Designing a minibinder against a DUF6265 domain-containing protein

Target, a DUF6265 domain-containing protein from Cytophagaceae (possibly one domain of it): MKKQIMIMSVCLLIAGASQAQVKEFAWLVGTWKIKDKMVFERWKPARDGKALEGFSFRIKGTDTVAMEQIRFIYEGNSFHYIPDLAGDQPPVDFKLTQHNAQGFVAENPQHDFPKVIRYKLIRKENADVIEASIEGDGKVIPYHFERVK
Starting binder, a 64-residue minibinder: QITLEELKDMVRKGEISKKTLAQFFGDEILADMFMDIAKESSDDDEVDNAYLRQLFARAQRRNQ

The site on the target combines strands and loops. The strands supply a nonpolar patch (Ile34, Val65, Ala66, Met67, Leu85, Ile141, Pro142, Tyr143) and basic residues (Arg58, Lys60, Lys139). The loops add Lys37, Ala86, Asp88, Gln89, His111, Asp112, Phe113 and Pro114. The starting binder covers this surface mainly with its third and fourth helices and the loop between them.

The structures and the outcomes below are all computed, with each variant judged on its modelled interface; nothing has been measured. Each variant is built on the running best, which is the starting binder at first, and replaces it only when predicted to bind better.

1. Might the p.Met33Phe + p.Ile37Leu + p.Asp48Arg variant be expected to bind the target more poorly?
Prediction: Yes, much poorer binding is expected, and the starting binder remains the running best. In helix 3, binder Met33 rests against target Val65 and binder Ile37 against target Arg58. In helix 4, binder Asp48 forms salt bridges with target Lys37 and Arg58. The variant's placement is too uncertain to read new contacts. A likely contributor is the arginine at 48, which puts positive charge where two positive target residues had an acidic partner, but the three substitutions are not separated.

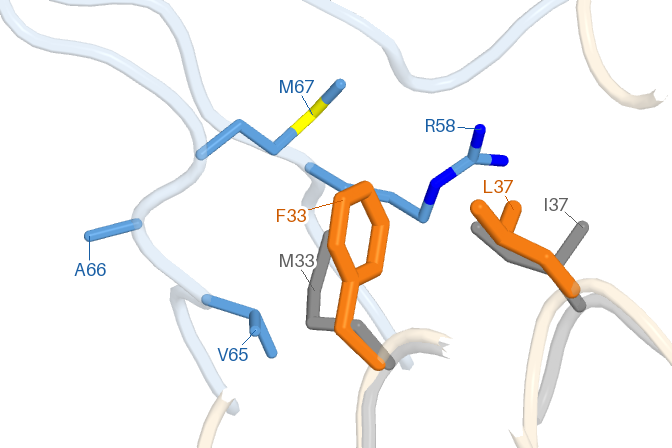
Close-up of p.Met33Phe and p.Ile37Leu laid onto the earlier design's pose, near target Arg58, Val65, Ala66 and Met67, with the old side chains gray, the new ones orange and the target's residues blue. These views use one predicted model apiece and draw its polar contacts as dashes; the discussion ignores those that don't recur across predictions.

2. Should I expect p.Asp45Ser + p.Glu46Asp + p.Arg53Gly to leave binding to the target intact, or change it?
Prediction: Change it, strongly for the worse; the starting binder stays the running best. Binder Asp45, in the loop before helix 4, pairs with target Lys37. Binder Glu46, at the start of that helix, makes only light contact with target Ile141 and Pro142. Binder Arg53, further along, lies against target Phe113 but also sits near the like-charged Lys139. The model gives no dependable view of the replacements. Serine has no charge to offer Lys37 and glycine has no side chain to cover Phe113, so lost contact is a plausible cause, though the shares cannot be divided.

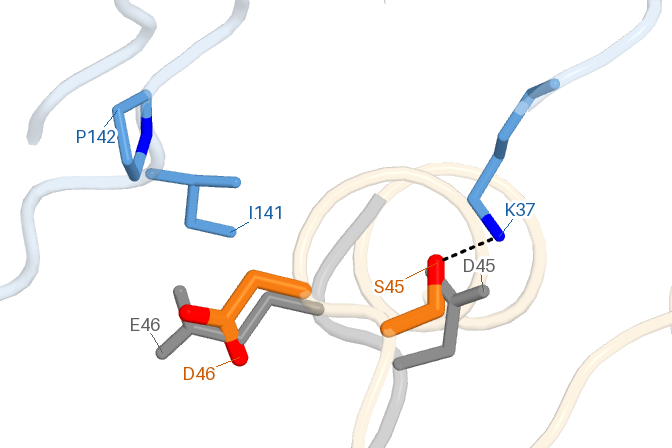
Close-up of p.Glu46Asp and p.Asp45Ser, with target Lys37, Ile141 and Pro142.

3. I'm planning to introduce p.Arg58Tyr. What happens to binding?
Prediction: Binding decreases, so the running best is unchanged. Binder Arg58, in helix 4, lies over target Leu85, Ala86 and Gln89 and forms a salt bridge with target Asp88. The tyrosine's own contacts cannot be read with confidence. One possible reason is that a bulky, rigid ring fits this spot less well than a flexible chain.

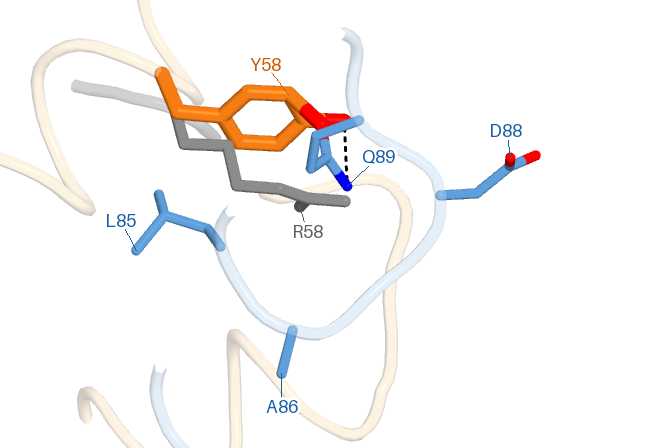
Close-up of p.Arg58Tyr, with target Leu85, Ala86, Asp88 and Gln89.

4. Is binding to the target worse or better with p.Lys13Ser?
Prediction: Neither; it is about the same, and the running best is kept. Binder residue 13 is in helix 1, with no lasting contact to the target as either lysine or serine. A substitution away from the interface would be expected to matter little here.

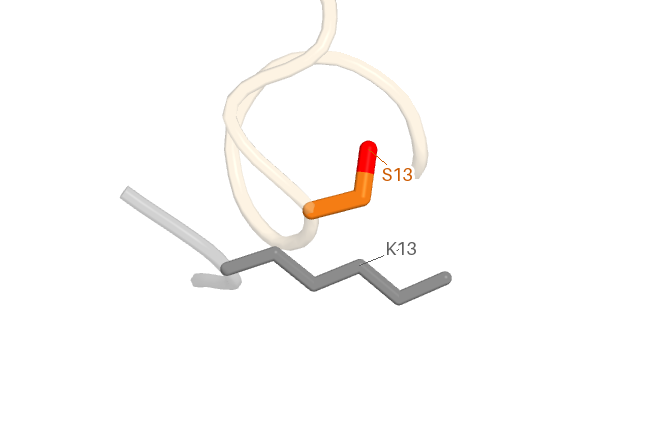
Close-up of p.Lys13Ser, with no target residue close enough to be drawn.

5. Might the p.Val47Glu + p.Tyr51Glu variant be expected to bind the target more poorly?
Prediction: Yes, far poorer binding is expected, and the running best stands. Both residues are in helix 4. Binder Val47 nestles against target Lys37 and Tyr143, while binder Tyr51 covers target Met67. The glutamates have no reliable modelled position. The probable trouble is that two charged side chains replace nonpolar and aromatic surface, although this pair does not show which one costs more.

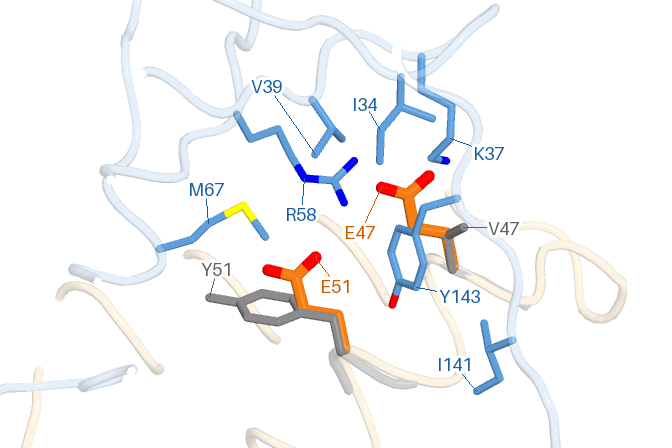
Close-up of p.Val47Glu and p.Tyr51Glu laid onto the earlier design's pose, with target Ile34, Lys37, Val39, Arg58, Met67, Ile141 and Tyr143.

6. Should I expect p.Asp27Ser + p.Arg53Leu to leave binding to the target intact, or change it?
Prediction: Change it, for the better; this variant becomes the running best. Binder residue 27 is in the loop before helix 3. Its aspartate has no steady partner, and the serine just brushes target Ala86. In helix 4, Leu53 still covers target Phe113 and now lies along Lys139 as well. Nearby, binder Gln54 gains contact with target Phe113 and Pro114, and binder Arg61 with Asp112, while binder Met33 loses Val65. Removing a positive charge from beside Lys139 may help, but the two substitutions are not tested apart.

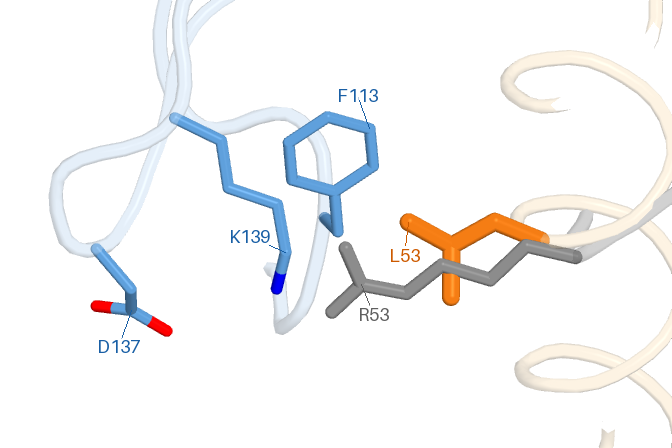
Close-up of p.Arg53Leu, with target Phe113, Asp137 and Lys139.

7. I'm planning to introduce p.Glu46Val. What happens to binding?
Prediction: Binding decreases, and the variant is not carried forward. At the start of helix 4, binder Glu46 makes only light contact with target Ile141 and Pro142, and the valine does the same. The contacts therefore do not explain the loss. It is a useful caution that a nonpolar side chain near nonpolar target residues is not automatically a gain.

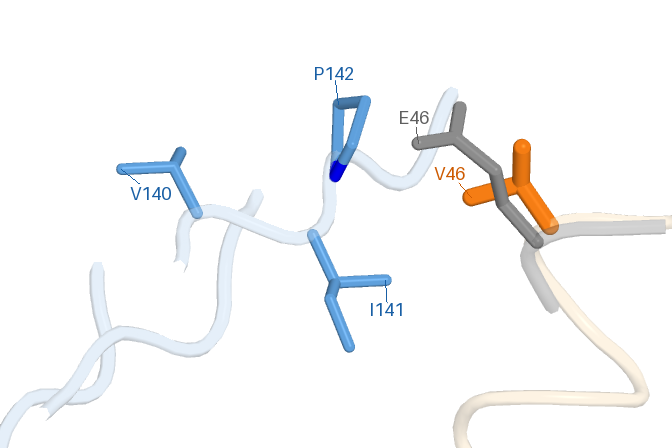
Close-up of p.Glu46Val, with target Val140, Ile141 and Pro142.

8. Is binding to the target worse or better with p.Val47Ile?
Prediction: Better, and the variant becomes the running best. Binder residue 47, in helix 4, touches target Ile34, Lys37 and Tyr143 both before and after. The partners do not change, so the gain may come from isoleucine's slightly larger nonpolar surface against the same neighbours.

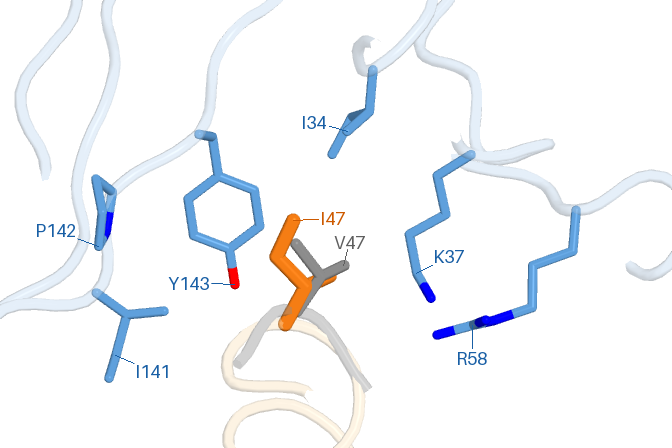
Close-up of p.Val47Ile, with target Ile34, Lys37, Arg58, Ile141, Pro142 and Tyr143.

9. Might the p.Met33Leu + p.Leu55Ile + p.Ala57Leu variant be expected to bind the target more poorly?
Prediction: No; it should bind far better, and it becomes the running best. In helix 3, binder residue 33 shifts its contact from target Met67 to Val65. In helix 4, Ile55 settles against target Leu85, which Leu55 only grazed, and Leu57 does likewise with Asp112, where Ala57 had little reach. The side chain of binder Tyr51 also gains a hydrogen bond to the backbone of target Met67. Fuller nonpolar contact is a reasonable explanation, but the credit belongs to the trio, not to any one member.

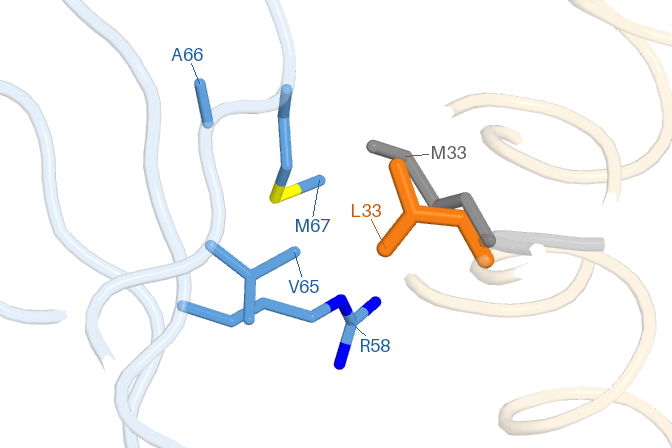
Close-up of p.Met33Leu, with target Arg58, Val65, Ala66 and Met67.

10. Should I expect p.Arg58Val to leave binding to the target intact, or change it?
Prediction: Change it, for the better; the variant becomes the running best. In this background, binder Arg58 in helix 4 lies against target Leu85 and Gln89, and its backbone hydrogen-bonds to Gln89. Val58 keeps only the packing against Gln89. Fewer contacts do not explain a gain. Perhaps a compact nonpolar side chain simply suits this spot, which would also fit the poorer result with bulky tyrosine in the earlier background.

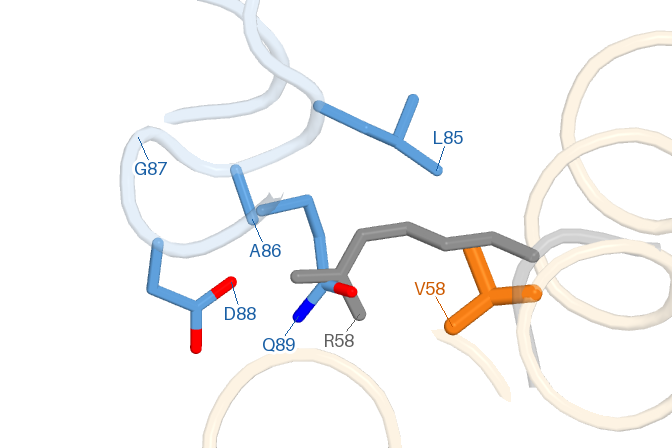
Close-up of p.Arg58Val, with target Leu85, Ala86, Gly87, Asp88 and Gln89.

11. I'm planning to introduce p.Leu33Trp + p.Ile47Phe + p.Asp48Val. What happens to binding?
Prediction: Binding decreases sharply, so the running best is retained. Binder Leu33, in helix 3, lightly touches target Val65, Ala66 and Ala86. In helix 4, binder Ile47 fits against Ile34, Lys37 and Tyr143, and binder Asp48 bridges to Lys37 and Arg58. None of the new side chains has a trustworthy position. The valine cannot replace the acidic charge facing two basic residues, which may be part of the cost; the two large rings may add to it, and the combination leaves this open.

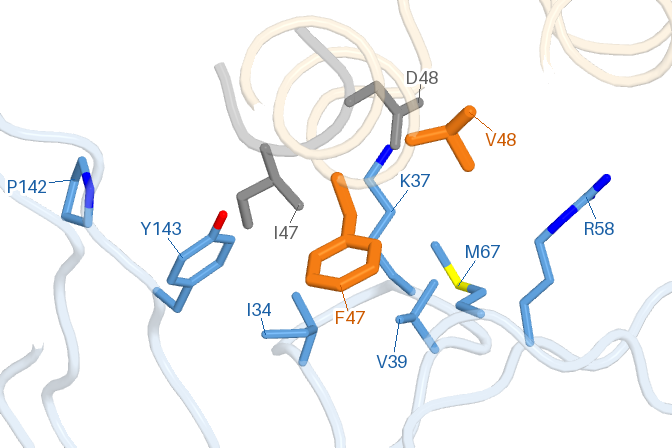
Close-up of p.Ile47Phe and p.Asp48Val, with target Ile34, Lys37, Val39, Arg58, Met67, Pro142 and Tyr143.

12. Is binding to the target worse or better with p.Asp45Tyr + p.Glu46Met?
Prediction: Much worse, and the running best does not change. In the loop, Tyr45 lies against target Lys37 in place of the salt bridge made by Asp45. At the start of helix 4, Met46 makes firmer contact with target Ile141 and Pro142 than Glu46 did. Elsewhere, binder Leu33 gains Val65 and Met67 and binder Gln54 gains Phe113, but Ile47 loses Lys37, Leu57 loses Phe113 and Val58 loses Gln89. Losing the charge pair with Lys37 is a likely factor, though the two substitutions come together.

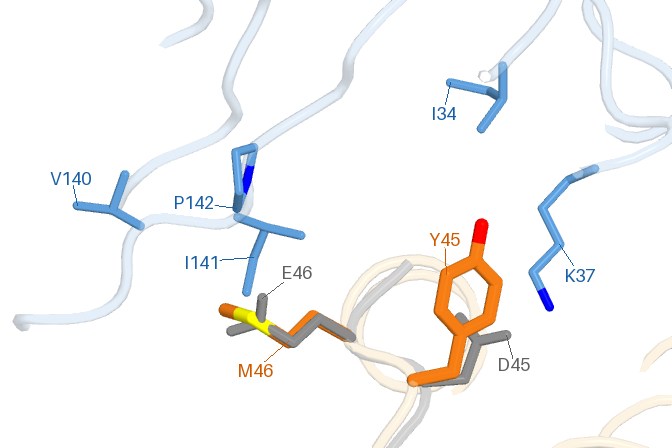
Close-up of p.Glu46Met and p.Asp45Tyr, with target Ile34, Lys37, Val140, Ile141 and Pro142.

13. Might the p.Glu46Phe + p.Leu57Tyr variant be expected to bind the target more poorly?
Prediction: Yes, much poorer binding is expected, and the running best holds. Both residues are in helix 4: binder Glu46 lightly touches target Val140, Ile141 and Pro142, and binder Leu57 covers Asp112 and Phe113. The rings cannot be placed confidently. Tyrosine is larger and more polar than leucine, which may disturb the contact at 57, but the pair hides each substitution's share.

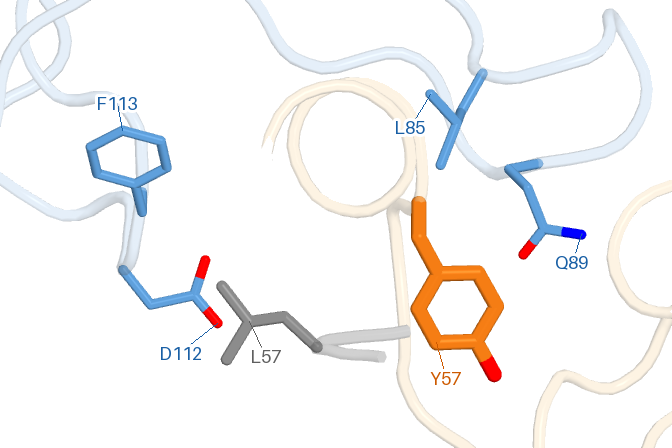
Close-up of p.Leu57Tyr laid onto the earlier design's pose, with target Leu85, Gln89, Asp112 and Phe113.

14. Should I expect p.Asp36Trp + p.Ile37Asp + p.Val58Leu to leave binding to the target intact, or change it?
Prediction: Change it, strongly for the worse; the running best stays in place. In helix 3, Trp36 lies on target Lys60, where Asp36 made a salt bridge, and Asp37 makes a new salt bridge with target Arg58, where Ile37 made nonpolar contact. In helix 4, Leu58 still meets Gln89. Binder Gln54 gains Phe113, but binder Glu40 loses its salt bridge with Lys60 and binder Tyr51 loses Leu85. Leaving Lys60 without either acidic partner probably hurts, and the new salt bridge does not make up for the combined losses.

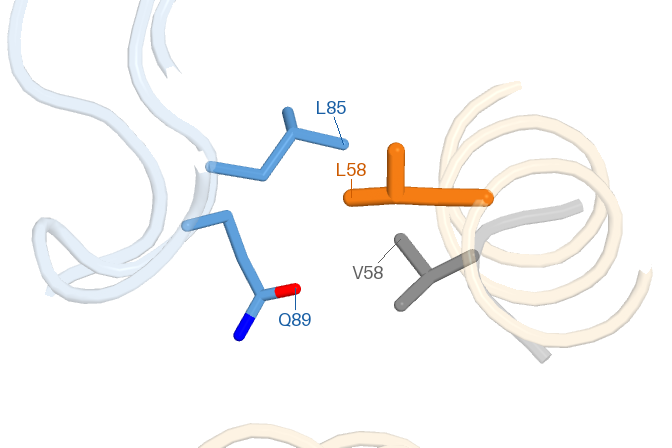
Close-up of p.Val58Leu, with target Leu85 and Gln89.

15. I'm planning to introduce p.Ile37Asp + p.Ile55Lys. What happens to binding?
Prediction: Binding drops steeply, and the running best is kept. Binder Ile37, in helix 3, sits against target Arg58, and binder Ile55, in helix 4, lightly touches target Leu85. The variant's contacts are too uncertain to interpret. Putting charge in place of two nonpolar side chains is the likely problem, without showing which matters more.

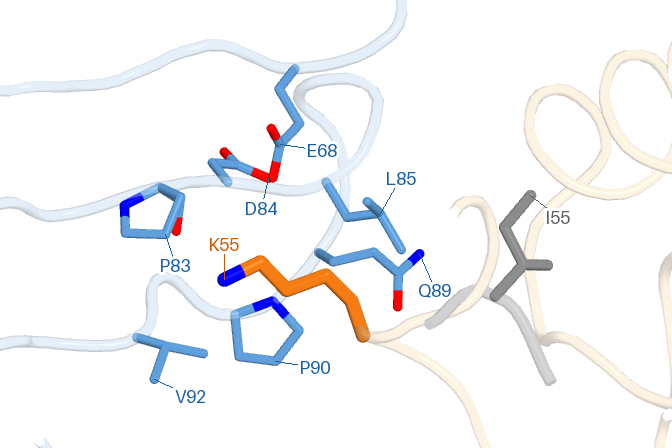
Close-up of p.Ile55Lys laid onto the earlier design's pose, with target Glu68, Pro83, Asp84, Leu85, Gln89, Pro90 and Val92.

16. Is binding to the target worse or better with p.Tyr51Phe?
Prediction: Neither; it is about the same, so the running best is not replaced. In helix 4, binder Tyr51 covers target Met67 and Leu85, and its side chain hydrogen-bonds to the backbone of Met67. Phe51 keeps both packing contacts but cannot make that bond, while binder Leu33 gains contact with Met67. The aromatic ring may therefore matter more here than the hydroxyl.

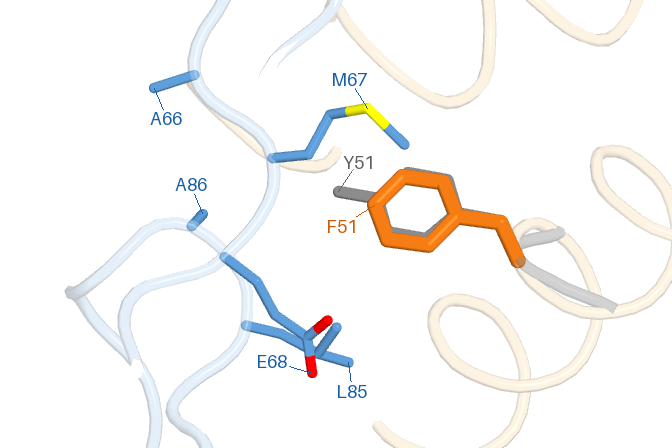
Close-up of p.Tyr51Phe, with target Ala66, Met67, Glu68, Leu85 and Ala86.

17. Might the p.Tyr51Glu variant be expected to bind the target more poorly?
Prediction: Yes, poorer binding is expected, and the running best remains. Glu51 still touches target Met67 but gives up Leu85 and the hydrogen bond to the Met67 backbone. Binder Arg61 gains a hydrogen bond to His111, while binder Leu30 loses Gln89. With this substitution alone, the likely reason is that a charged side chain is a poor stand-in for a ring against nonpolar Met67 and Leu85.

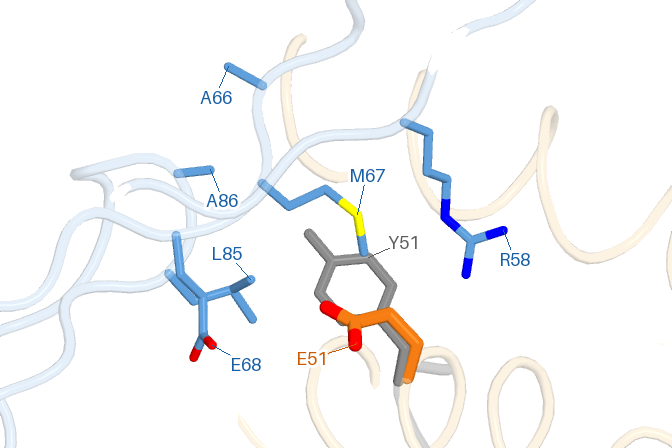
Close-up of p.Tyr51Glu, with target Arg58, Ala66, Met67, Glu68, Leu85 and Ala86.

18. Should I expect p.Leu33Phe + p.Asp36Met + p.Arg61Phe to leave binding to the target intact, or change it?
Prediction: Change it, for the worse; the running best is unchanged. In helix 3, Phe33 makes fuller contact with target Val65, Ala66, Met67 and Ala86, and Met36 lies over Lys60, Val65 and Met67. In helix 4, Phe61 finds no steady partner. Binder Arg62 gains a hydrogen bond to Gln89. The added nonpolar contact apparently does not repay two lost salt bridges, Asp36 with Lys60 and Arg61 with Asp112, though the three substitutions are not separated.

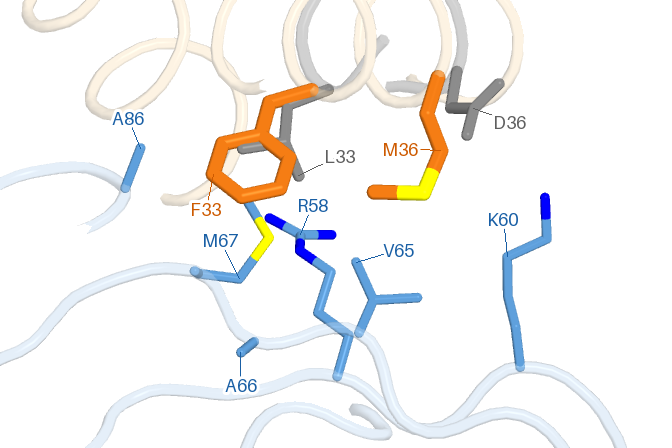
Close-up of p.Leu33Phe and p.Asp36Met, with target Arg58, Lys60, Val65, Ala66, Met67 and Ala86.

The overall best is the variant from question 10, predicted to bind far better than the starting binder. It carries p.Asp27Ser, p.Met33Leu, p.Val47Ile, p.Arg53Leu, p.Leu55Ile, p.Ala57Leu and p.Arg58Val.

Final binder: QITLEELKDMVRKGEISKKTLAQFFGSEILADLFMDIAKESSDDDEIDNAYLLQIFLVAQRRNQ

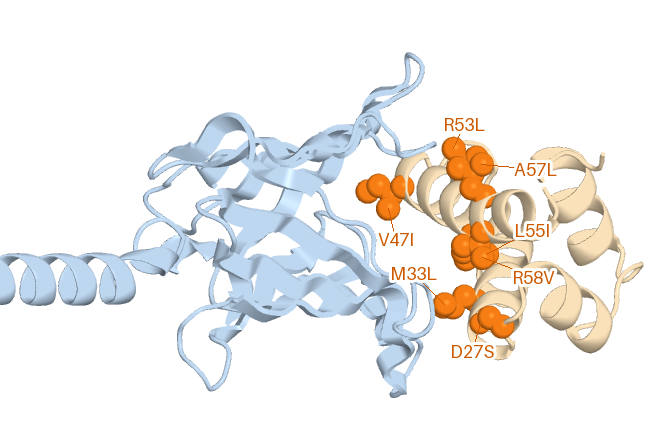
The whole final complex, with the target pale blue, the binder pale orange and the side chains that differ from the start shown as orange spheres.

What this target wants from a binder

The predictions favor acidic side chains facing the target's basic residues. Binder Asp45 and Asp48 meet Lys37, Asp48 also meets Arg58, and Asp36 and Glu40 meet Lys60. Every variant that replaces Asp36, Asp45 or Asp48 does worse, though always alongside other substitutions. Binder Arg61 plays the opposite role, facing target Asp112.

Between these charges, the predictions favor fitted nonpolar side chains. Isoleucine at 47 is supported on its own. Leucine at 33, 53 and 57 and isoleucine at 55 arrive in successful combinations, so their separate worth is unproven. At 51 an aromatic ring is preferred: tyrosine and phenylalanine are about equal, and glutamate is worse. At 58 valine improves on arginine, while tyrosine does worse in an earlier background. Ile37 is best left alone on present evidence, since both leucine and aspartate there appear only in losing combinations.

Avoid charge in the nonpolar patch, and be wary of large rings at 33, 47 and 57, where they appear only in losing groups. Keep Glu46 too: valine alone is worse, and aspartate, methionine and phenylalanine all sit in losing combinations, for reasons the contacts do not reveal. Above all, do not judge a substitution by counting contacts, because some variants gain them and are still predicted to bind worse.